Side-chain replacements in a minibinder against a Hepatospora eriocheir Myb-like protein

A binder for this site on the Myb-like domain-containing protein of Hepatospora eriocheir must cover nonpolar side chains while accommodating the carboxylates and amides among them. The site is mostly helical, and the starting design, a 93-residue minibinder, meets it with two helices. All structures and changes in binding come from computation, and none is measured in the laboratory.

Target sequence: MLREIINKLVNKYGITNWNKISIILNRKYNINITSKECKEVYDNKEYISIDVNLLLNIYEEYPNQWNTISDVISKFYNKKVTNKNCYKEYLKIIRDLSKVK

Starting binder: NPLSASELEDLRLDMEFRRLFRRIFRSKFSEEQKFFFIRNMLNYSSAVRNAKSPKAKKKSRKSMKKYFKALEKELKEFEEESGDDDDDKKKSQ

Co-folded model of the target and the binder:
């Protein structure tokens, strides 16, 4: 929903017009969102599910080094996997491990 | 509560993935060769995770196990030819 609208607005106004996109979302769609949040949602559309074992192994090599983890993971997937994407995937793993027990 | 047979198999494959990853990542293979092996491991892991039926998942697990066995053989042969040691259990205390 929100992602689809943001994608359409980016196609129309480009990736340099986050302020305009946020204004349109607020006024036309009644979505209370900042320009920073619009960019974050757009960047997250390239959200990549990361293999649990790969991520845990890379984390063991570079604990809490999210930029390094992102660079290495991106290389294995041969596309951009942001540090935010890696961190969110890691938190999901940790939450799932603690939740069932 | 004991793990089901399916859950136990997934755990074994997860452990094997992580063990082979460490062995490859820490080896003297070129960076290009390391990424090639690990990308293949990821493709098999993805096929298991994305299987849409129990039958497809079982088939994908079998393929992954076959690849891991072949990969282990190739690593062993490389280590014998190059004198590479496995970083696993042989580290000094």
């Amino acid at each position: 929903m929100l992602r689809e609208i943001i994608n359409k607005l980016v196609n129309k106004y480009g990736i340099t017009n986050w302020n305009k996109i946020s204004i349109i979302l607020n006024r036309k769609y009644n979505i209370n969102i900042t320009s920073k949040e619009c960019k974050e949602v757009y960047d997250n559309k390239e959200y990549i599910s990361i293999d649990v074992n790969l991520l845990l192994n890379i984390y063991e090599e570079y604990p809490n080094q999210w930029n390094t983890i992102s660079d290495v993971i991106s290389k294995f997937y041969n596309k951009k996997v942001t540090n935010k994407n890696c961190y969110k995937e890691y938190l999901k793993i940790i939450r799932d491990l603690s939740k069932v027990k | 509560n004991p793990l089901s047979a399916s859950e136990l198999e997934d755990l074994r494959l997860d452990m094997e993935f992580r063990r082979l990853f460490r062995r490859i990542f820490r080896s003297k293979f070129s960076e290009e060769q390391k990424f090639f092996f690990i990308r293949n491991m990821l493709n098999y892991s993805s096929a298991v995770r994305n299987a849409k039926s129990p039958k497809a998942k079982k088939k994908s697990r079998k393929s992954m196990k076959k690849y891991f066995k072949a990969l282990e053989k190739e690593l062993k042969e490389f280590e014998e030819e190059s004198g590479d040691d496995d970083d696993d259990k042989k580290k000094s205390q």

Binder helix 1 lays Phe17, Phe21 and Phe25 along the target from Asn53 to Tyr62, with arginines pairing with target Glu60 and Glu61. Helix 2 spans target Asp51, Leu54 and Phe76. Each step makes replacements in the incumbent, the best binder so far, and is compared with it.

With D14A/F35T in place, the target is predicted to be engaged far better than by the starting design. Ala14 gives up the aspartate's hydrogen bond to target Asn53. On helix 2, Thr35 keeps the phenylalanine's contact with target Phe76 but leaves Lys75, while binder Phe25 gains contact with Phe76. Smaller side chains may let the helices settle more closely, though neither replacement can be credited alone. The variant becomes the incumbent.

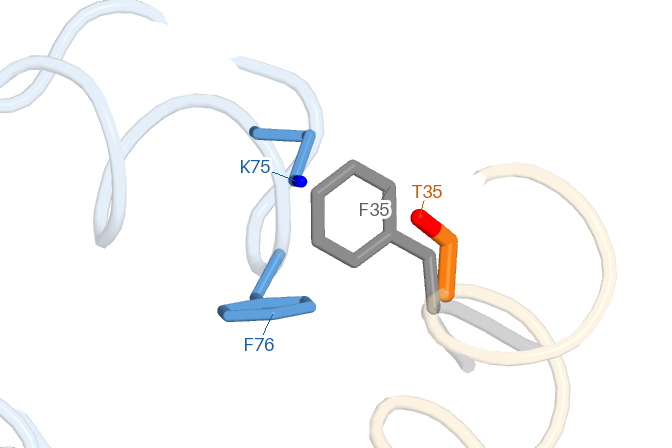
F35T is shown near target Lys75 and Phe76, with the old side chain gray, the new one orange and target residues blue. In every panel, a dashed line is a polar contact in that particular model; the text counts only contacts that most of the models share.

The predicted effect of F25R/S46T/D88T is to strengthen binding. Arg25 trades aromatic packing on target Glu61, Tyr62 and Phe76 for a salt bridge with Glu61, a plausible match for this acidic edge. Thr46 grazes target Asp51, loop residue Thr88 makes no lasting contact, and binder Ser45 gains a hydrogen bond to target Asn53. All three replacements are carried forward.

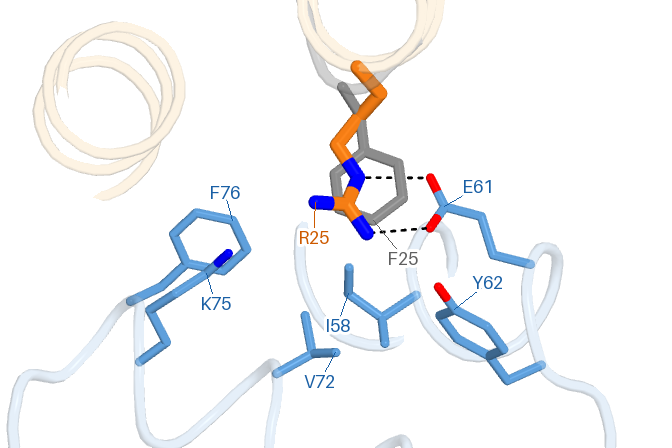
F25R is shown with target Ile58, Glu61, Tyr62 and Phe76.

Set against the incumbent, the K59A/S60A variant is indistinguishable in predicted binding. Both positions lie in helix 3 and make no sustained contact with the target before or after. The incumbent stands.

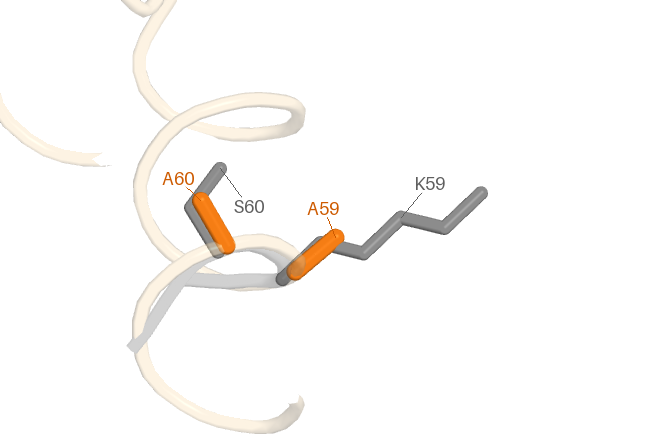
K59A/S60A is shown, with no target residue near enough to draw.

For F17H/S45A, the predicted outcome is a large loss of affinity. Phe17 lies against target Asn53 and Leu54, whereas the smaller, more polar histidine only brushes Asn53. Ala45 lacks the hydroxyl that bonds to target Asp51 and Asn53. The binder shifts, probably because both helices lose their hold on the same region, and the pair is discarded.

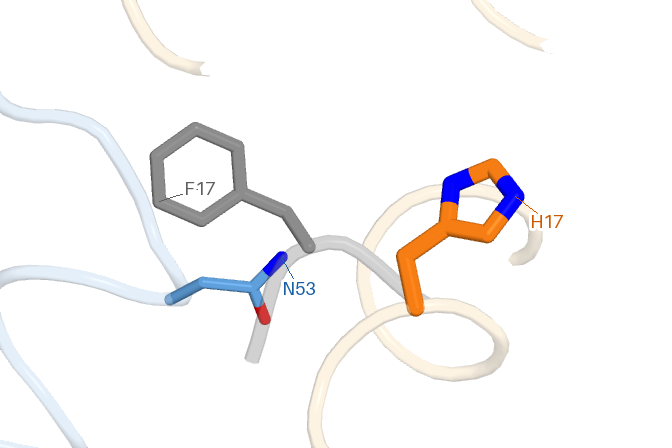
F17H is shown near target Asn53, with the old binder superimposed on the new pose.

F21I/R25M is predicted to be strongly unfavorable for binding. Ile21 contacts target Leu54 and Asn57 but loses the ring's contact with Ile58. Met25 reaches Ile58 instead, yet cannot form the salt bridge with target Glu61. The new nonpolar contacts apparently do not compensate, and the incumbent is retained.

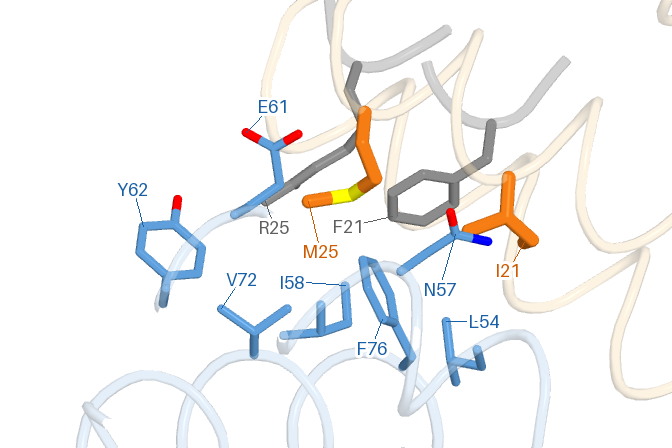
F21I/R25M is shown with target residues including Leu54, Asn57, Ile58 and Glu61.

The E7Q/E16S/S92L variant is expected to bind about as well as the incumbent. Positions 7 and 16 in helix 1 and position 92 in the tail stay clear of the target. Binder Arg49 loses contact with target Val52 at no evident cost. The replacements are not kept.

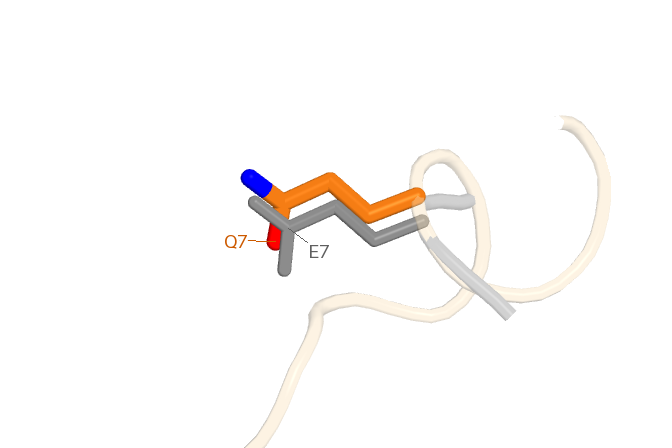
E7Q is shown, with no target residue within drawing range.

With I38M/S45K in place, the modelled engagement of the target is far worse. No reliable pose emerges, so the new contacts are unknown. In the incumbent, helix 2 rests Ile38 on target Phe76 and hydrogen-bonds Ser45 to Asp51 and Asn53. Lysine could complement the aspartate's charge but may be too long for this space. Both replacements are dropped.

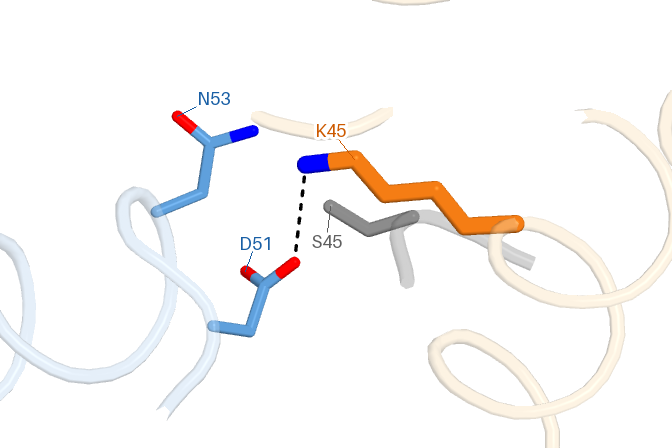
S45K is shown with target Asp51 and Asn53.

What L42A/R49T does to binding, in the prediction, is strengthen it. Ala42 keeps the leucine's contacts with target Asp51 and Leu54 while giving up Phe76 and Tyr77, and Thr49 retains only a trace of the arginine's contact with target Val52. Binder Phe21 now also reaches target Glu61. Less bulk on helix 2 may improve the overall fit, although the contacts do not establish this. The variant becomes the incumbent.

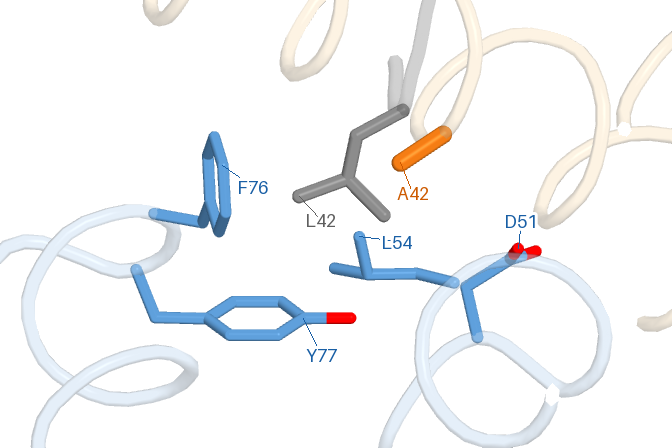
L42A is shown with target Asp51, Leu54, Phe76 and Tyr77.

Compared with the new incumbent, F17K/A42K is far inferior in computed binding, and its placement is uncertain. Phe17 and Ala42 approach target Leu54 from different helices. Two long, charged side chains are probably hard to accommodate around this nonpolar residue, even with target Asp51 nearby. Neither is kept.

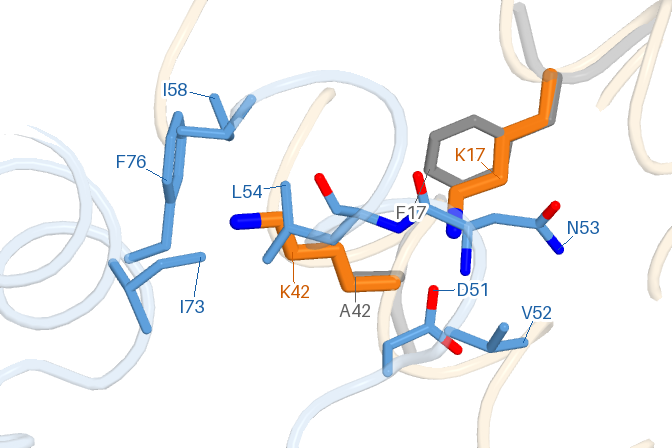
F17K/A42K is superimposed on the earlier pose, near target Asp51, Asn53 and Leu54.

For R18N/R22Y, the prediction is a loss of affinity. Both helix 1 arginines form salt bridges with target Glu60. Asn18 instead hydrogen-bonds to Asn57 and Glu60, and Tyr22 hydrogen-bonds to Glu60 while lying against Glu60 and Glu61. Neutral donors seem a poor substitute for positive charge here, and the arginines stay.

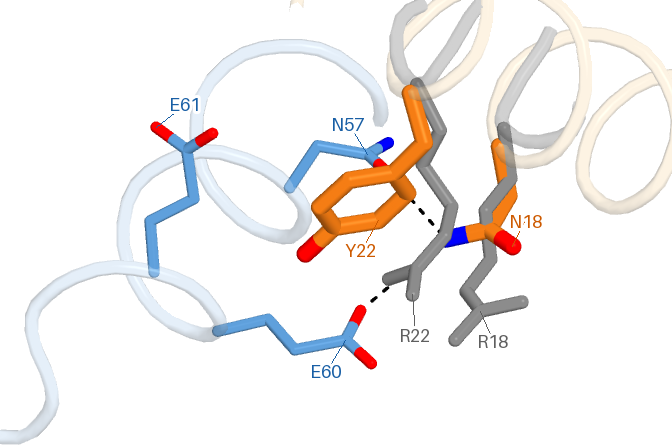
R18N/R22Y is shown with target Asn57, Glu60 and Glu61.

A14I/R18Q has an unfavorable predicted effect on binding. Ile14, like alanine, only skims target Asn53. Gln18 preserves packing on target Asn57 but turns the Glu60 salt bridge into a neutral hydrogen bond. This again suggests a need for charge, though the isoleucine may contribute. The pair is set aside.

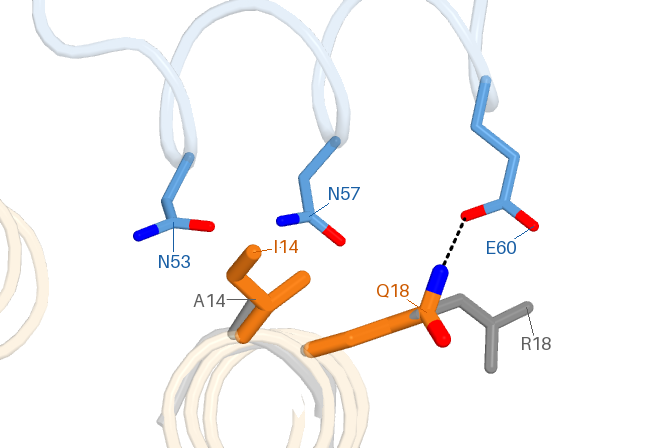
A14I/R18Q is shown with target Asn53, Asn57 and Glu60.

The L3R/I38F/R39H variant is predicted to bind far worse. Arg3, in a loop, stays off the target, and Phe38 contacts target Phe76 as isoleucine does. Arg39 hydrogen-bonds to the backbone of target Lys75 and Phe76, but the shorter histidine reaches only the latter. Lost reach or added bulk at position 38 could be responsible. The incumbent is unchanged.

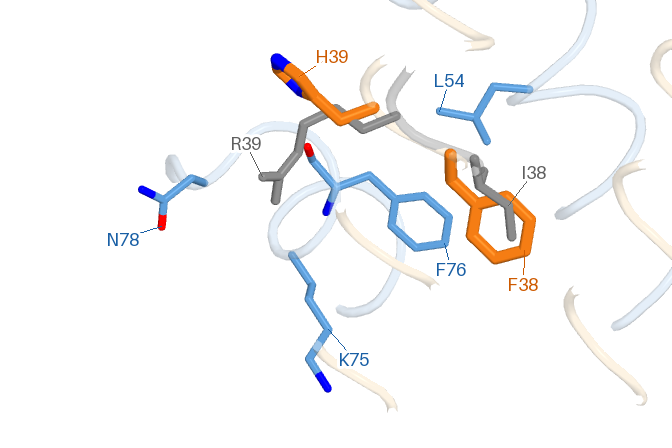
I38F/R39H is shown with target Leu54, Lys75, Phe76 and Asn78.

With A14H/T46H in place, the target is expected to be engaged less well. His14 adds a hydrogen bond to target Asn53 and packing on Asn53 and Leu56. In the incumbent, Thr46 by now makes side-chain and backbone hydrogen bonds to target Asp51. His46 keeps only the backbone one but also bonds to target Ser49. The added contacts bring no benefit, perhaps because the threonine's bond matters more, and the variant is discarded.

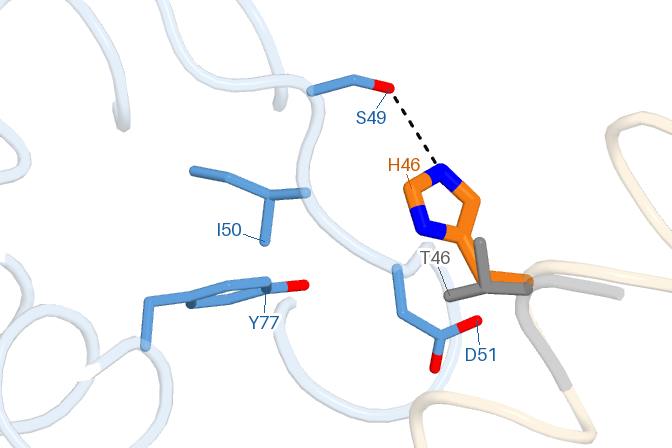
T46H is shown with target Ser49, Ile50, Asp51 and Tyr77.

The computed effect of A14N/R39W is to weaken binding. Asn14 hydrogen-bonds to target Asn53, much as the original aspartate does. Trp39, however, makes only glancing contact with target Phe76 and loses the arginine's bonds to the target backbone, a likely cost. Neither replacement is adopted.

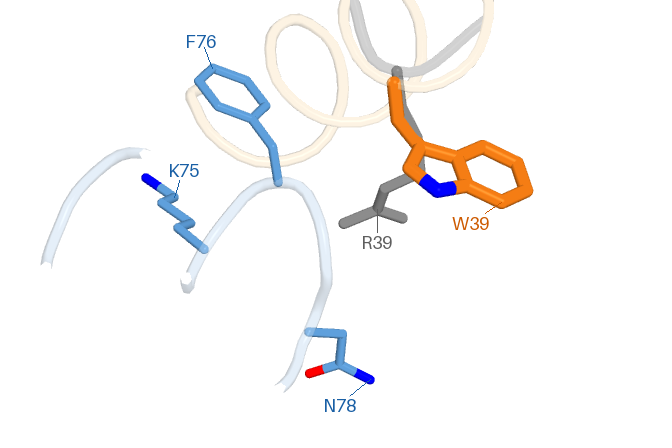
R39W is shown with target Lys75, Phe76 and Asn78.

Against the incumbent, A14G/F21T/I38Y proves far inferior in predicted binding and yields no dependable pose. Glycine can destabilize a helix, threonine is too small to cover target Asn57, Ile58 and Glu61 as Phe21 does, and tyrosine adds bulk beside target Phe76. Any of these might explain the result, and all are dropped.

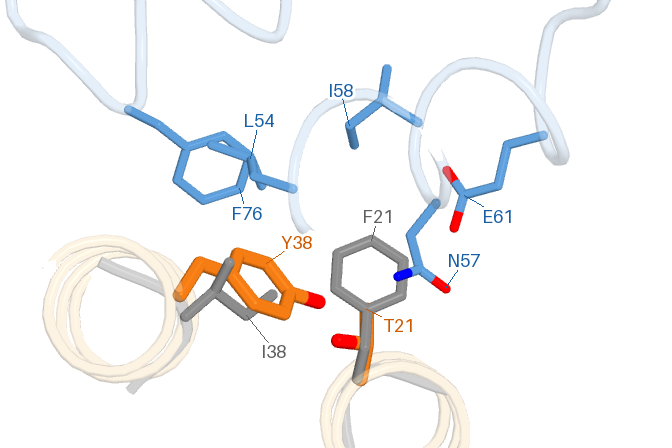
F21T/I38Y is superimposed on the earlier pose, near target Asn57, Ile58, Glu61 and Phe76.

For A42N/T49W, the predicted outcome is reduced affinity. Asn42 keeps contact with target Leu54 and hydrogen-bonds to Tyr77 but no longer packs against Asp51, while Trp49 rests on target Val52. Restoring bulk at these two helix 2 positions appears to hinder the fit despite the new contacts. The incumbent stands.

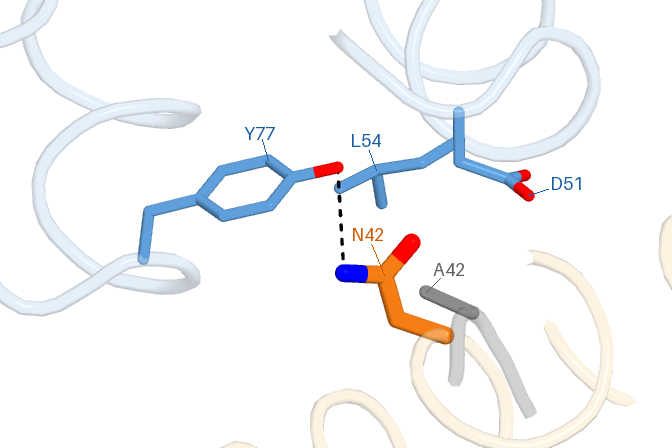
A42N is shown with target Asp51, Leu54 and Tyr77.

F17M/R25K/R39N is strongly unfavorable in the model, which cannot place the binder with confidence. The replacements remove the ring over target Leu54, alter the cation paired with target Glu61 and shorten the side chain that reaches the target backbone. Keeping nonpolar character at 17 and charge at 25 does not suffice in this combination, which is discarded.

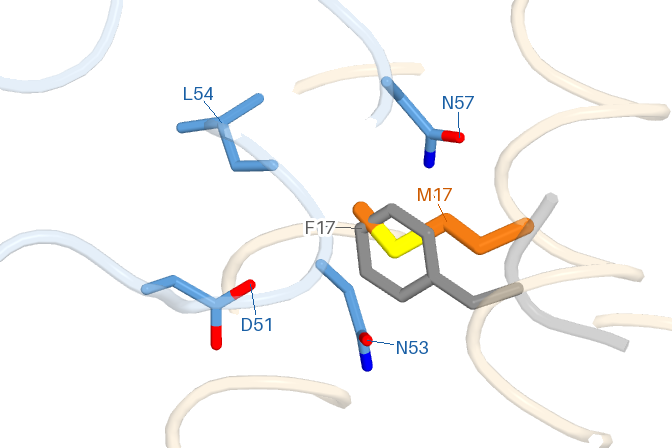
F17M is shown with target Asp51, Asn53, Leu54 and Asn57.

The F21M/I38V variant is predicted to bind worse. Met21 still contacts target Asn57 and Ile58 but not Glu61, and Val38 touches target Phe76 with one carbon fewer than isoleucine. Thinner packing is a plausible cause, and the pair is not retained.

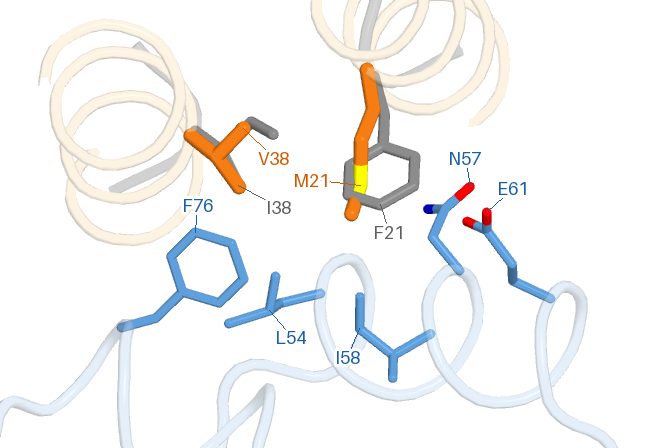
F21M/I38V is shown with target Asn57, Ile58, Glu61 and Phe76.

With A14L/R25E/A42N in place, predicted engagement is far worse and no credible pose is found. Glu25 puts a negative charge where arginine pairs with target Glu61, so repulsion is likely. Leu14 and Asn42 also enlarge small residues facing target Asn53 and Leu54. The incumbent is retained.

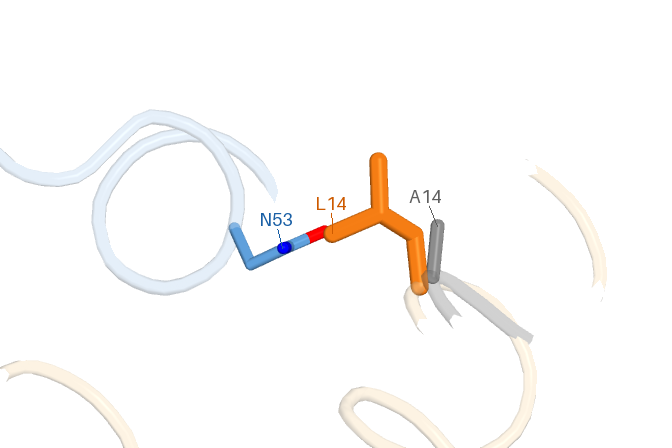
A14L is superimposed on the earlier pose beside target Asn53.

The best design overall is the L42A/R49T variant, which carries D14A/F25R/F35T/L42A/S46T/R49T/D88T relative to the start. It has a confidently modelled interface and is predicted to bind far better than the starting design.

Final binder: NPLSASELEDLRLAMEFRRLFRRIRRSKFSEEQKTFFIRNMANYSTAVTNAKSPKAKKKSRKSMKKYFKALEKELKEFEEESGDDDDTKKKSQ

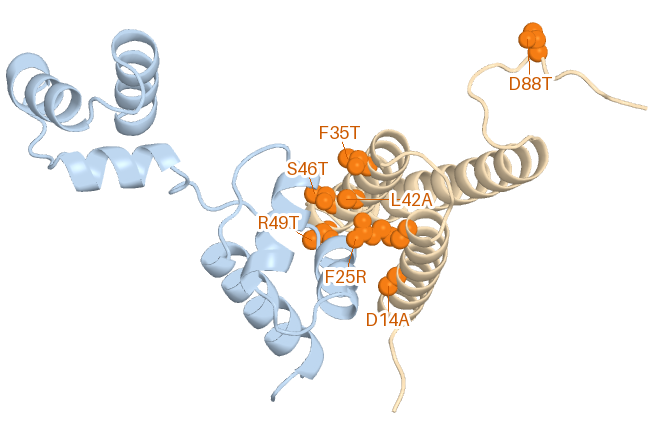
The final complex is shown with the target pale blue, the binder pale orange and side chains that differ from the start as orange spheres.

Because replacements are never tested singly, preferences at individual positions remain inferences. On helix 1, the predictions favor phenylalanines at 17 and 21 to cover the target from Asn53 and Leu54 to Ile58, and arginines at 18, 22 and 25 to pair with target Glu60 and Glu61. On helix 2, they favor Thr35 and Ile38 against target Phe76, the long Arg39 for the adjacent target backbone, and the small hydroxyl side chains of Ser45 and Thr46 at target Asp51. Alanine suits positions 14 and 42, and threonine is adequate at 49. The predictions disfavor losing either aromatic ring, placing neutral or acidic residues opposite the glutamates, and enlarging the small residues near target Asp51, Asn53 and Leu54, even when doing so adds hydrogen bonds.